Antibody side chains at a bacterial ILEI/PANDER domain

A proline in a short loop between helices is the landmark of this site on a bacterial ILEI/PANDER domain-containing protein. Nearby lie a hydrophobic patch, formed by helix and strand residues, and a serine with a tyrosine beside it. Every structure and binding effect described here comes from computational prediction, and none has been measured.

Target sequence: MAKFKVAHIHEQGNDMIIIPLDSSFNSKTDGQQADAMEAFQIAASSAGLRGAVVLIWKSGSYVKFRGPQQWHPFLKSPGIYQLVMANINKELTIH

Starting antibody Fv: VH: QVQLVQSGAEVKKPGASVKVSCKASGYTFTDQYINWMRQAPGQGLEWMGWINPVSGDTKYADKFQGRVTFTLDTSISTAYMELSRLRSDDTAVYYCARFDDDLLALDYWGQGTLVTVSS VL: DVVMTQSPLSLPVTLGQPASISCRSSQSNKSRLRKNLLHWYLQKPGQSPQLLIYKISNRFSGVPDRFSGSGSGTDFTLKISRVEAEDVGVYYCMQNFQLPYTFGQGTKLEIK

Antibody residues are marked HC for the heavy chain or LC for the light chain, and unmarked residues belong to the target. Numbering runs sequentially along each chain and follows no antibody scheme.

In the starting model, HC Tyr33, HC Trp50 and HC Phe99 gather around the target's Pro78. CDR-H3 also covers Gly79, Gln82 and Leu83, while CDR-H1 and CDR-H2 approach the Ser61 and Tyr62 pair. CDR-L1 meets the hydrophobic patch of Ile9, Phe74 and Leu83. Each mutant is made from, and compared with, the baseline, meaning the best design so far.

1. What does HC Val54Ser + HC Asp57Gln do in CDR-H2? The modelled interface deteriorates sharply. In the baseline, HC Val54 rests against Ser61 and Tyr62, while HC Asp57 only grazes Lys76. The mutant cannot be placed reliably, so its contacts are unknown. Serine may offer too little nonpolar surface to the Tyr62 ring, but the effects of the two replacements cannot be separated.

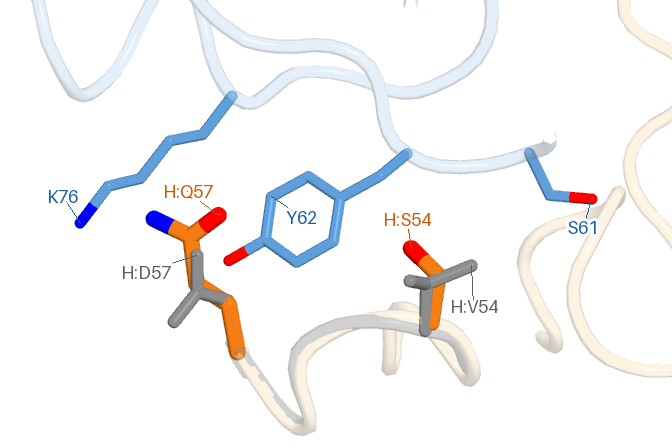
HC Val54Ser + HC Asp57Gln is laid onto the earlier pose near Ser61, Tyr62 and Lys76, with old side chains gray, new ones orange and target residues blue. Each close-up shows one of several predicted models, with close polar atoms joined by dashes; only those that persist from model to model count as bonds in the text.

2. How does HC Val54Ile + LC Leu33Trp fare? It brings a large deterioration in the modelled interface. LC Leu33, in CDR-L1, sits among Ile9, Phe74, Leu83 and Asn87, and HC Val54 lies against Ser61 and Tyr62. Both replacements remain hydrophobic but add bulk. An indole may be too large for the space leucine fills, although with two changes and no trustworthy pose this is only an inference.

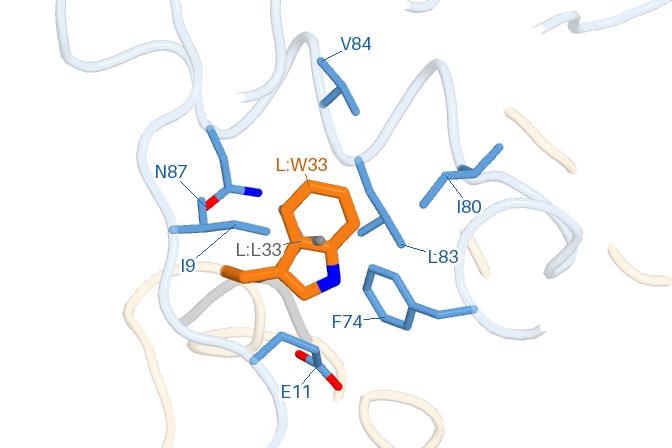
LC Leu33Trp is shown with target residues including Ile9, Phe74, Leu83 and Asn87.

3. What follows from LC Arg34Phe + LC Tyr101Ile? The modelled interface deteriorates severely. LC Arg34 in CDR-L1 lies along Phe74 and hydrogen bonds to Ser77, whereas LC Tyr101 in CDR-L3 only brushes Pro78. Phenylalanine could offer packing, but its side chain cannot make that hydrogen bond. This makes the loss of arginine a plausible cause, though the prediction settles on no dependable arrangement and the other replacement may contribute.

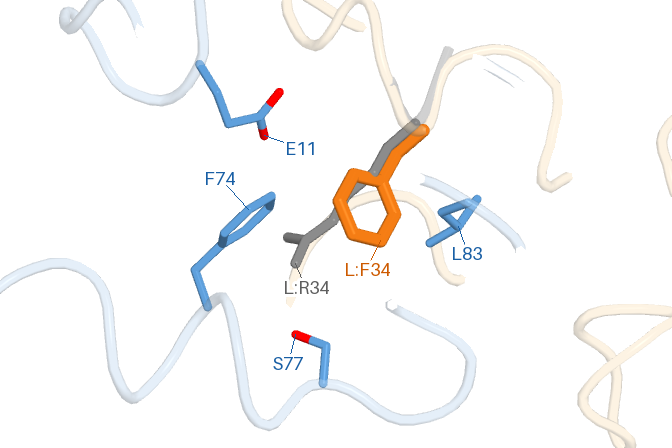
LC Arg34Phe appears beside Glu11, Phe74, Ser77 and Leu83.

4. What happens in CDR-L1 with LC Arg32Tyr + LC Leu33Ile? The modelled interface improves, and this mutant becomes the baseline. LC Arg32 makes only glancing contact with His10 and Asn87, while the new tyrosine leans on Ile9 in a target strand. LC Ile33 keeps the leucine's partners, Ile9, Phe74, Leu83 and Asn87. Either the added ring or a better fit from isoleucine's different branching could help, and this pair alone cannot tell us which.

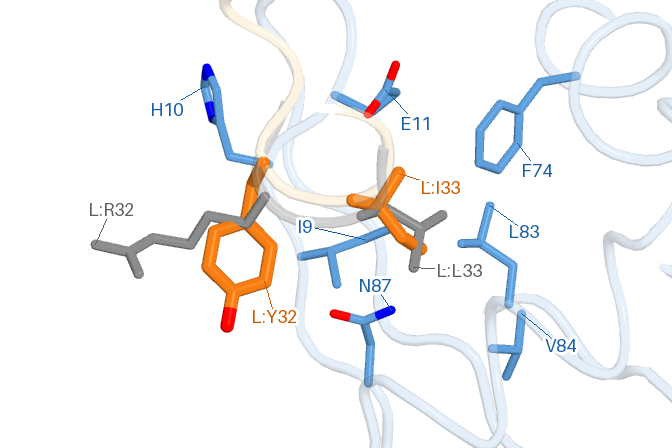
LC Arg32Tyr + LC Leu33Ile is drawn with neighbours including Ile9, His10, Phe74, Leu83 and Asn87.

5. Where does HC Val54Pro lead? The modelled interface is about the same, so the baseline keeps valine. Proline retains the packing against Ser61 and Tyr62, and its backbone hydrogen bonds to Tyr62. Elsewhere, the LC Tyr32 backbone gains a bond to Glu11. LC Arg34 gains one to the Pro78 backbone but gives up its Glu11 salt bridge and Phe74 packing. These changes may offset one another, and a compact nonpolar residue seems sufficient at HC position 54.

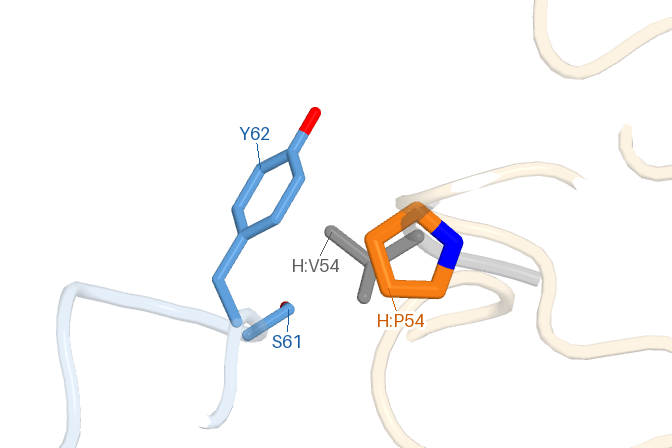
HC Val54Pro is shown next to Ser61 and Tyr62.

6. What is the effect of HC Asp31Gln in CDR-H1? The modelled interface deteriorates. Aspartate hydrogen bonds to Ser61 in a target loop, but glutamine hardly makes contact with it. Glutamine can form hydrogen bonds too, so its extra length or lack of charge probably makes it a poorer partner for this serine.

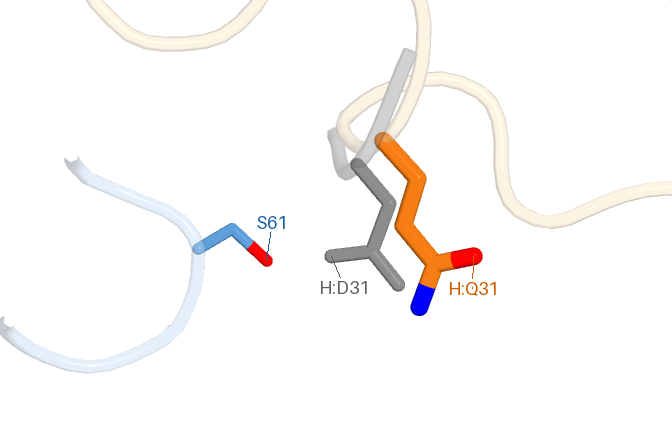
HC Asp31Gln is drawn beside Ser61.

7. How does the model respond to HC Asp31Thr + HC Asp57Asn? Its interface deteriorates greatly. The replacements remove the carboxylate that bonds to Ser61 and another at the fringe of Lys76, and no reliable pose emerges. Threonine might fail to reach the serine, and asparagine might lose an attraction to the lysine. Neither explanation can be singled out.

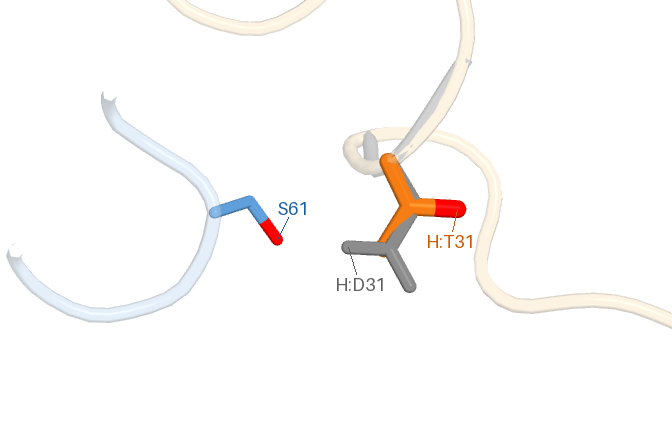
HC Asp31Thr is laid onto the earlier pose near Ser61.

8. What comes of HC Asp101Asn in CDR-H3? It improves the modelled interface and joins the baseline. Both side chains hydrogen bond to the Gly79 backbone and lie against Gly79 and Gln82, so the contacts do not explain the gain. One possibility is that a neutral amide costs less to withdraw from water than a carboxylate, while filling nearly the same space.

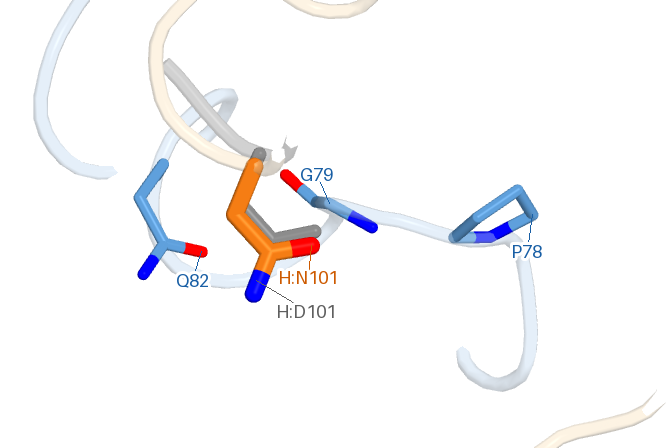
HC Asp101Asn appears with Pro78, Gly79 and Gln82.

9. What does HC Val54Tyr + LC Ser31Gly bring? Here the modelled interface deteriorates. HC Tyr54 still meets Tyr62 but loses valine's contact with Ser61, and the hydrogen bond from HC Thr30 to Ser61 also disappears. In CDR-L1, LC Gly31 lacks serine's bond to Glu11 and merely skims His10. Polar contacts are lost on both chains, so either replacement could be responsible.

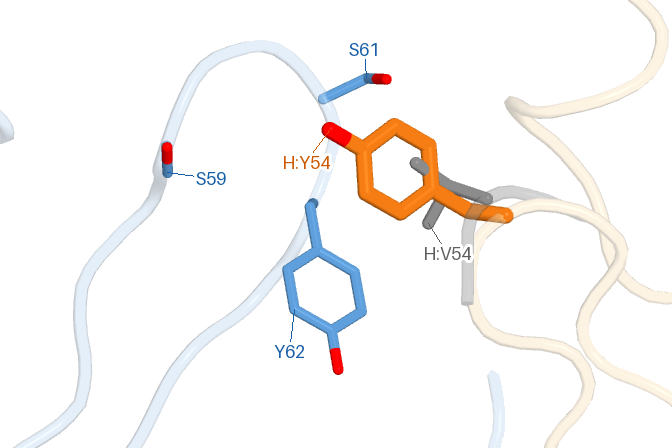
HC Val54Tyr is shown with Ser59, Ser61 and Tyr62.

10. How does HC Ser55Arg + HC Leu104Ile turn out? The modelled interface deteriorates markedly. In CDR-H2, HC Arg55 keeps serine's packing against Tyr62 and adds hydrogen bonds to that residue and the Val63 backbone. In CDR-H3, HC Ile104 touches Gly79 and Leu83 as leucine does. However, the antibody shifts, HC Thr30 loses its bond to Ser61, and LC Arg34 leaves Phe74. The new local bonds apparently fail to make up for a disturbed overall fit, whichever replacement causes it.

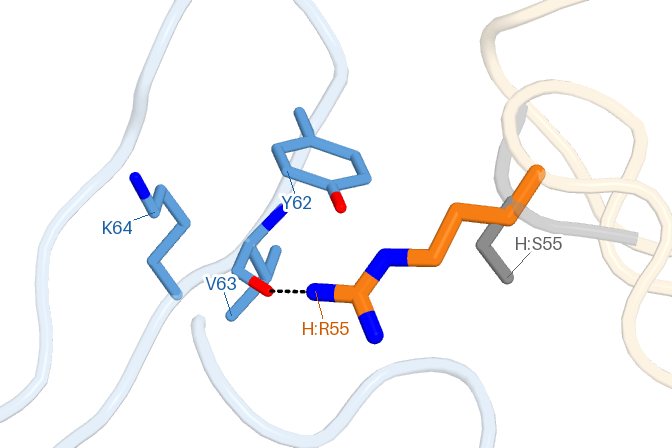
HC Ser55Arg is drawn near Tyr62, Val63 and Lys64.

11. What happens when HC Tyr33Phe removes a hydroxyl from CDR-H1? The modelled interface improves, and phenylalanine is carried forward. The ring stays against Ser77 and Pro78, although tyrosine's hydrogen bond to the Lys76 backbone is gone. Ring packing seems to be the useful part of this contact. The hydroxyl may cost more in lost hydration or constrained geometry than its bond returns.

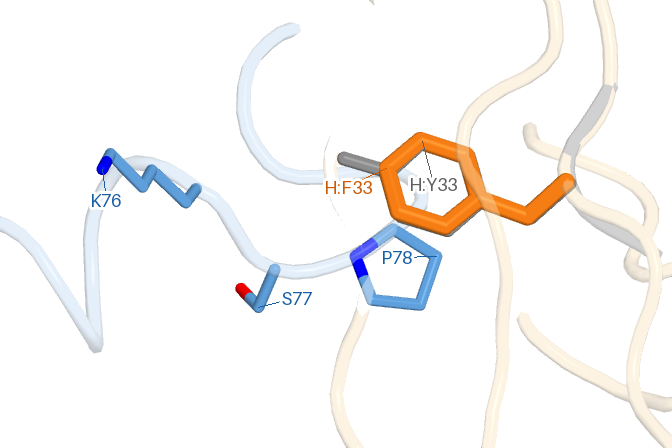
HC Tyr33Phe appears beside Lys76, Ser77 and Pro78.

12. What does HC Phe99Glu do in CDR-H3? With this replacement the modelled interface deteriorates. Glutamate still touches Pro78, but a flexible, charged side chain is probably a poorer match for proline's nonpolar ring than an aromatic face. The change also reaches LC Arg34, which exchanges its hydrogen bond to Ser77 for one to the Pro78 backbone.

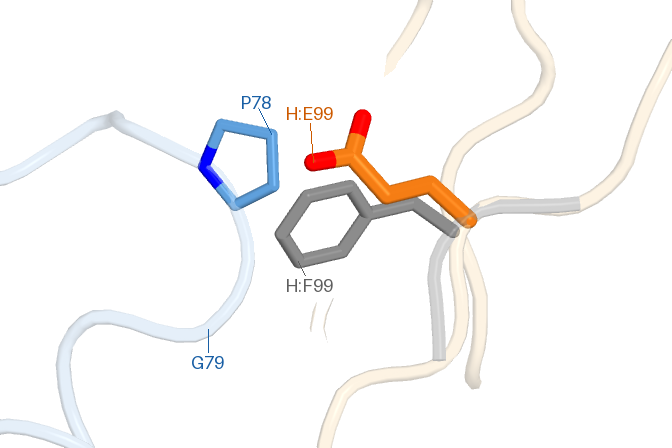
HC Phe99Glu is shown with Pro78 and Gly79.

13. How does CDR-L1 respond to LC Ser31Tyr + LC Arg34Val? The modelled interface deteriorates steeply. LC Tyr31 lies against Glu11 and Phe74 but lacks serine's hydrogen bond to Glu11. LC Val34 keeps only the Leu83 contact, whereas the baseline arginine also reaches Phe74 and bonds to Ser77. Added ring packing seems a poor exchange for these interactions, though each replacement's share is unknown.

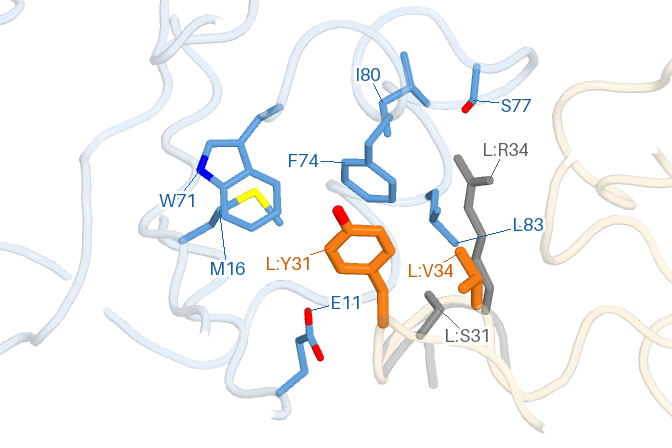
LC Ser31Tyr + LC Arg34Val is drawn among target residues including Glu11, Phe74, Ser77 and Leu83.

14. What if LC Tyr32Arg restores the starting residue? The modelled interface is essentially unchanged, and the baseline retains tyrosine. Packing against Ile9 gives way to faint contacts with His10, Glu11 and Asn87, at little apparent cost. This suggests that LC Leu33Ile supplies most of the gain in mutant 4, although the heavy chain has changed since that comparison.

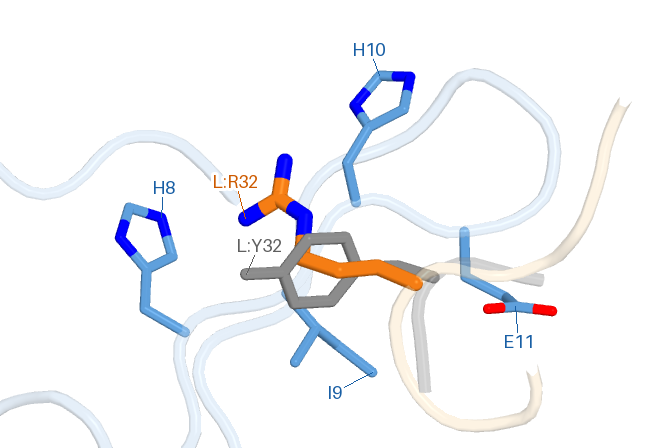
LC Tyr32Arg appears alongside His8, Ile9, His10 and Glu11.

15. What is the result of HC Asp102Glu in CDR-H3? The modelled interface holds roughly steady, and aspartate stays. Either acid only grazes Gln82 on a target helix. The extra methylene preserves the charge and finds no new partner, which fits a position at the margin of the interface.

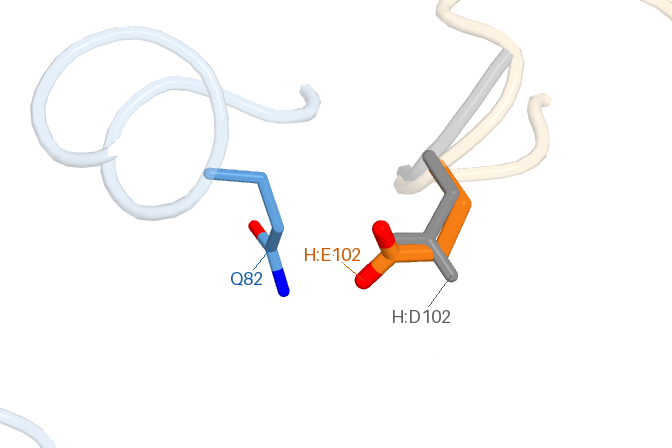
HC Asp102Glu is shown near Gln82.

16. How does HC Phe33Trp + LC Ser31His compare with the baseline? The modelled interface deteriorates by a wide margin. HC Trp33 still covers Ser77 and Pro78, and LC His31 keeps the hydrogen bond to Glu11 while adding packing against Glu11 and Phe74. The contacts therefore do not account for the result. Both side chains grow, so crowding at either site is possible.

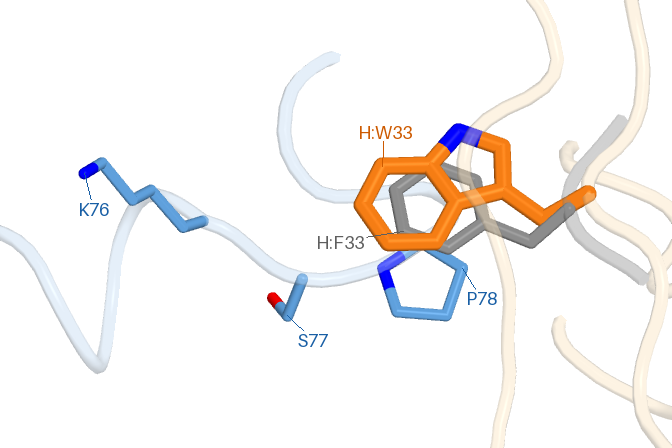
HC Phe33Trp is drawn with Lys76, Ser77 and Pro78.

17. What follows from HC Asp31His? The modelled interface deteriorates. Histidine hydrogen bonds to Ser61 as aspartate does, but neighbouring HC Thr30 loses its own bond to that serine. Taken with the glutamine mutant, this suggests that the short, charged aspartate suits a local arrangement in which both CDR-H1 residues can reach Ser61.

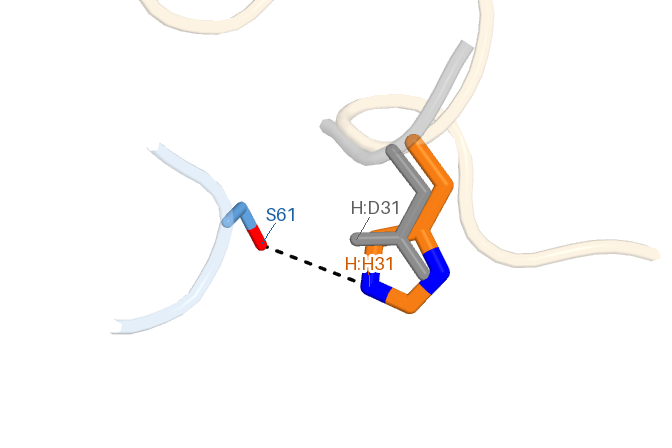
HC Asp31His appears next to Ser61.

18. Where does HC Leu104His lead? It leaves the modelled interface much as it is, and leucine remains in the baseline. Histidine preserves the packing against Gly79 and Leu83 and adds a hydrogen bond to the Gly79 backbone. The cost of partly burying a polar ring may cancel the benefit of that bond.

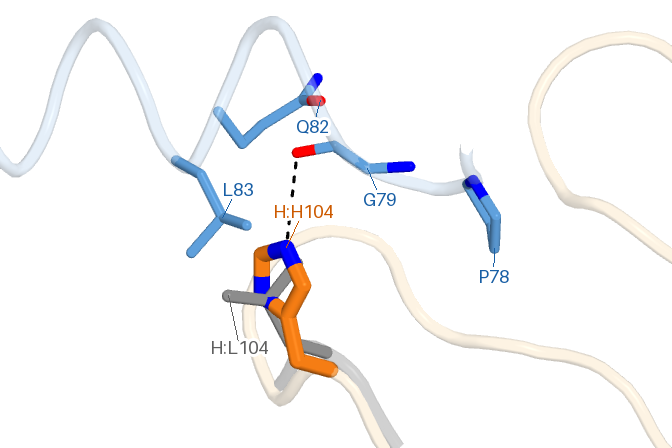
HC Leu104His is shown with Pro78, Gly79, Gln82 and Leu83.

The best design overall is mutant 11, which carries HC Tyr33Phe + HC Asp101Asn + LC Arg32Tyr + LC Leu33Ile. Its modelled interface improves greatly on that of the starting antibody and is predicted with confidence.

Final antibody Fv: VH: QVQLVQSGAEVKKPGASVKVSCKASGYTFTDQFINWMRQAPGQGLEWMGWINPVSGDTKYADKFQGRVTFTLDTSISTAYMELSRLRSDDTAVYYCARFDNDLLALDYWGQGTLVTVSS VL: DVVMTQSPLSLPVTLGQPASISCRSSQSNKSYIRKNLLHWYLQKPGQSPQLLIYKISNRFSGVPDRFSGSGSGTDFTLKISRVEAEDVGVYYCMQNFQLPYTFGQGTKLEIK

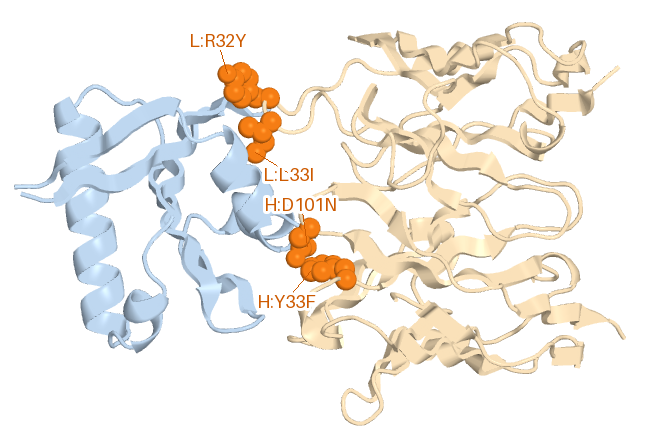
The whole final complex shows the target in pale blue and the antibody in pale orange, with side chains that differ from the start as orange spheres.

Around the Pro78 loop, the predictions favor aromatic faces from HC Phe33, HC Trp50 and HC Phe99. Phenylalanine does better than tyrosine at HC position 33 and better than glutamate at HC position 99. Beside Gly79 and Gln82, they favor the neutral amide of HC Asn101 over an acid. HC Leu104 covers Gly79 and Leu83, with histidine a comparable alternative.

At the patch formed by Ile9, Phe74 and Leu83, the predictions favor the medium-sized, branched aliphatic side chain of LC Ile33. It is flanked by the small LC Ser31, which bonds to Glu11, and the long LC Arg34, which combines packing against Phe74 and Leu83 with a bond to Ser77. At Ser61, they favor short hydrogen-bonding partners, HC Thr30 and HC Asp31, with a compact valine or proline at HC position 54 against Ser61 and Tyr62. LC position 32 and HC position 102 tolerate the alternatives tried.

The models argue against placing an acid on Pro78 or replacing HC Asp31. They also caution against bulky rings at LC positions 31 and 33, tryptophan at HC position 33, arginine at HC position 55 and removal of LC Arg34, although that evidence comes only from paired replacements. Across this site, predicted binding favors side chains of fitting size that preserve their neighbours' contacts, and an extra hydrogen bond is no guarantee of improvement.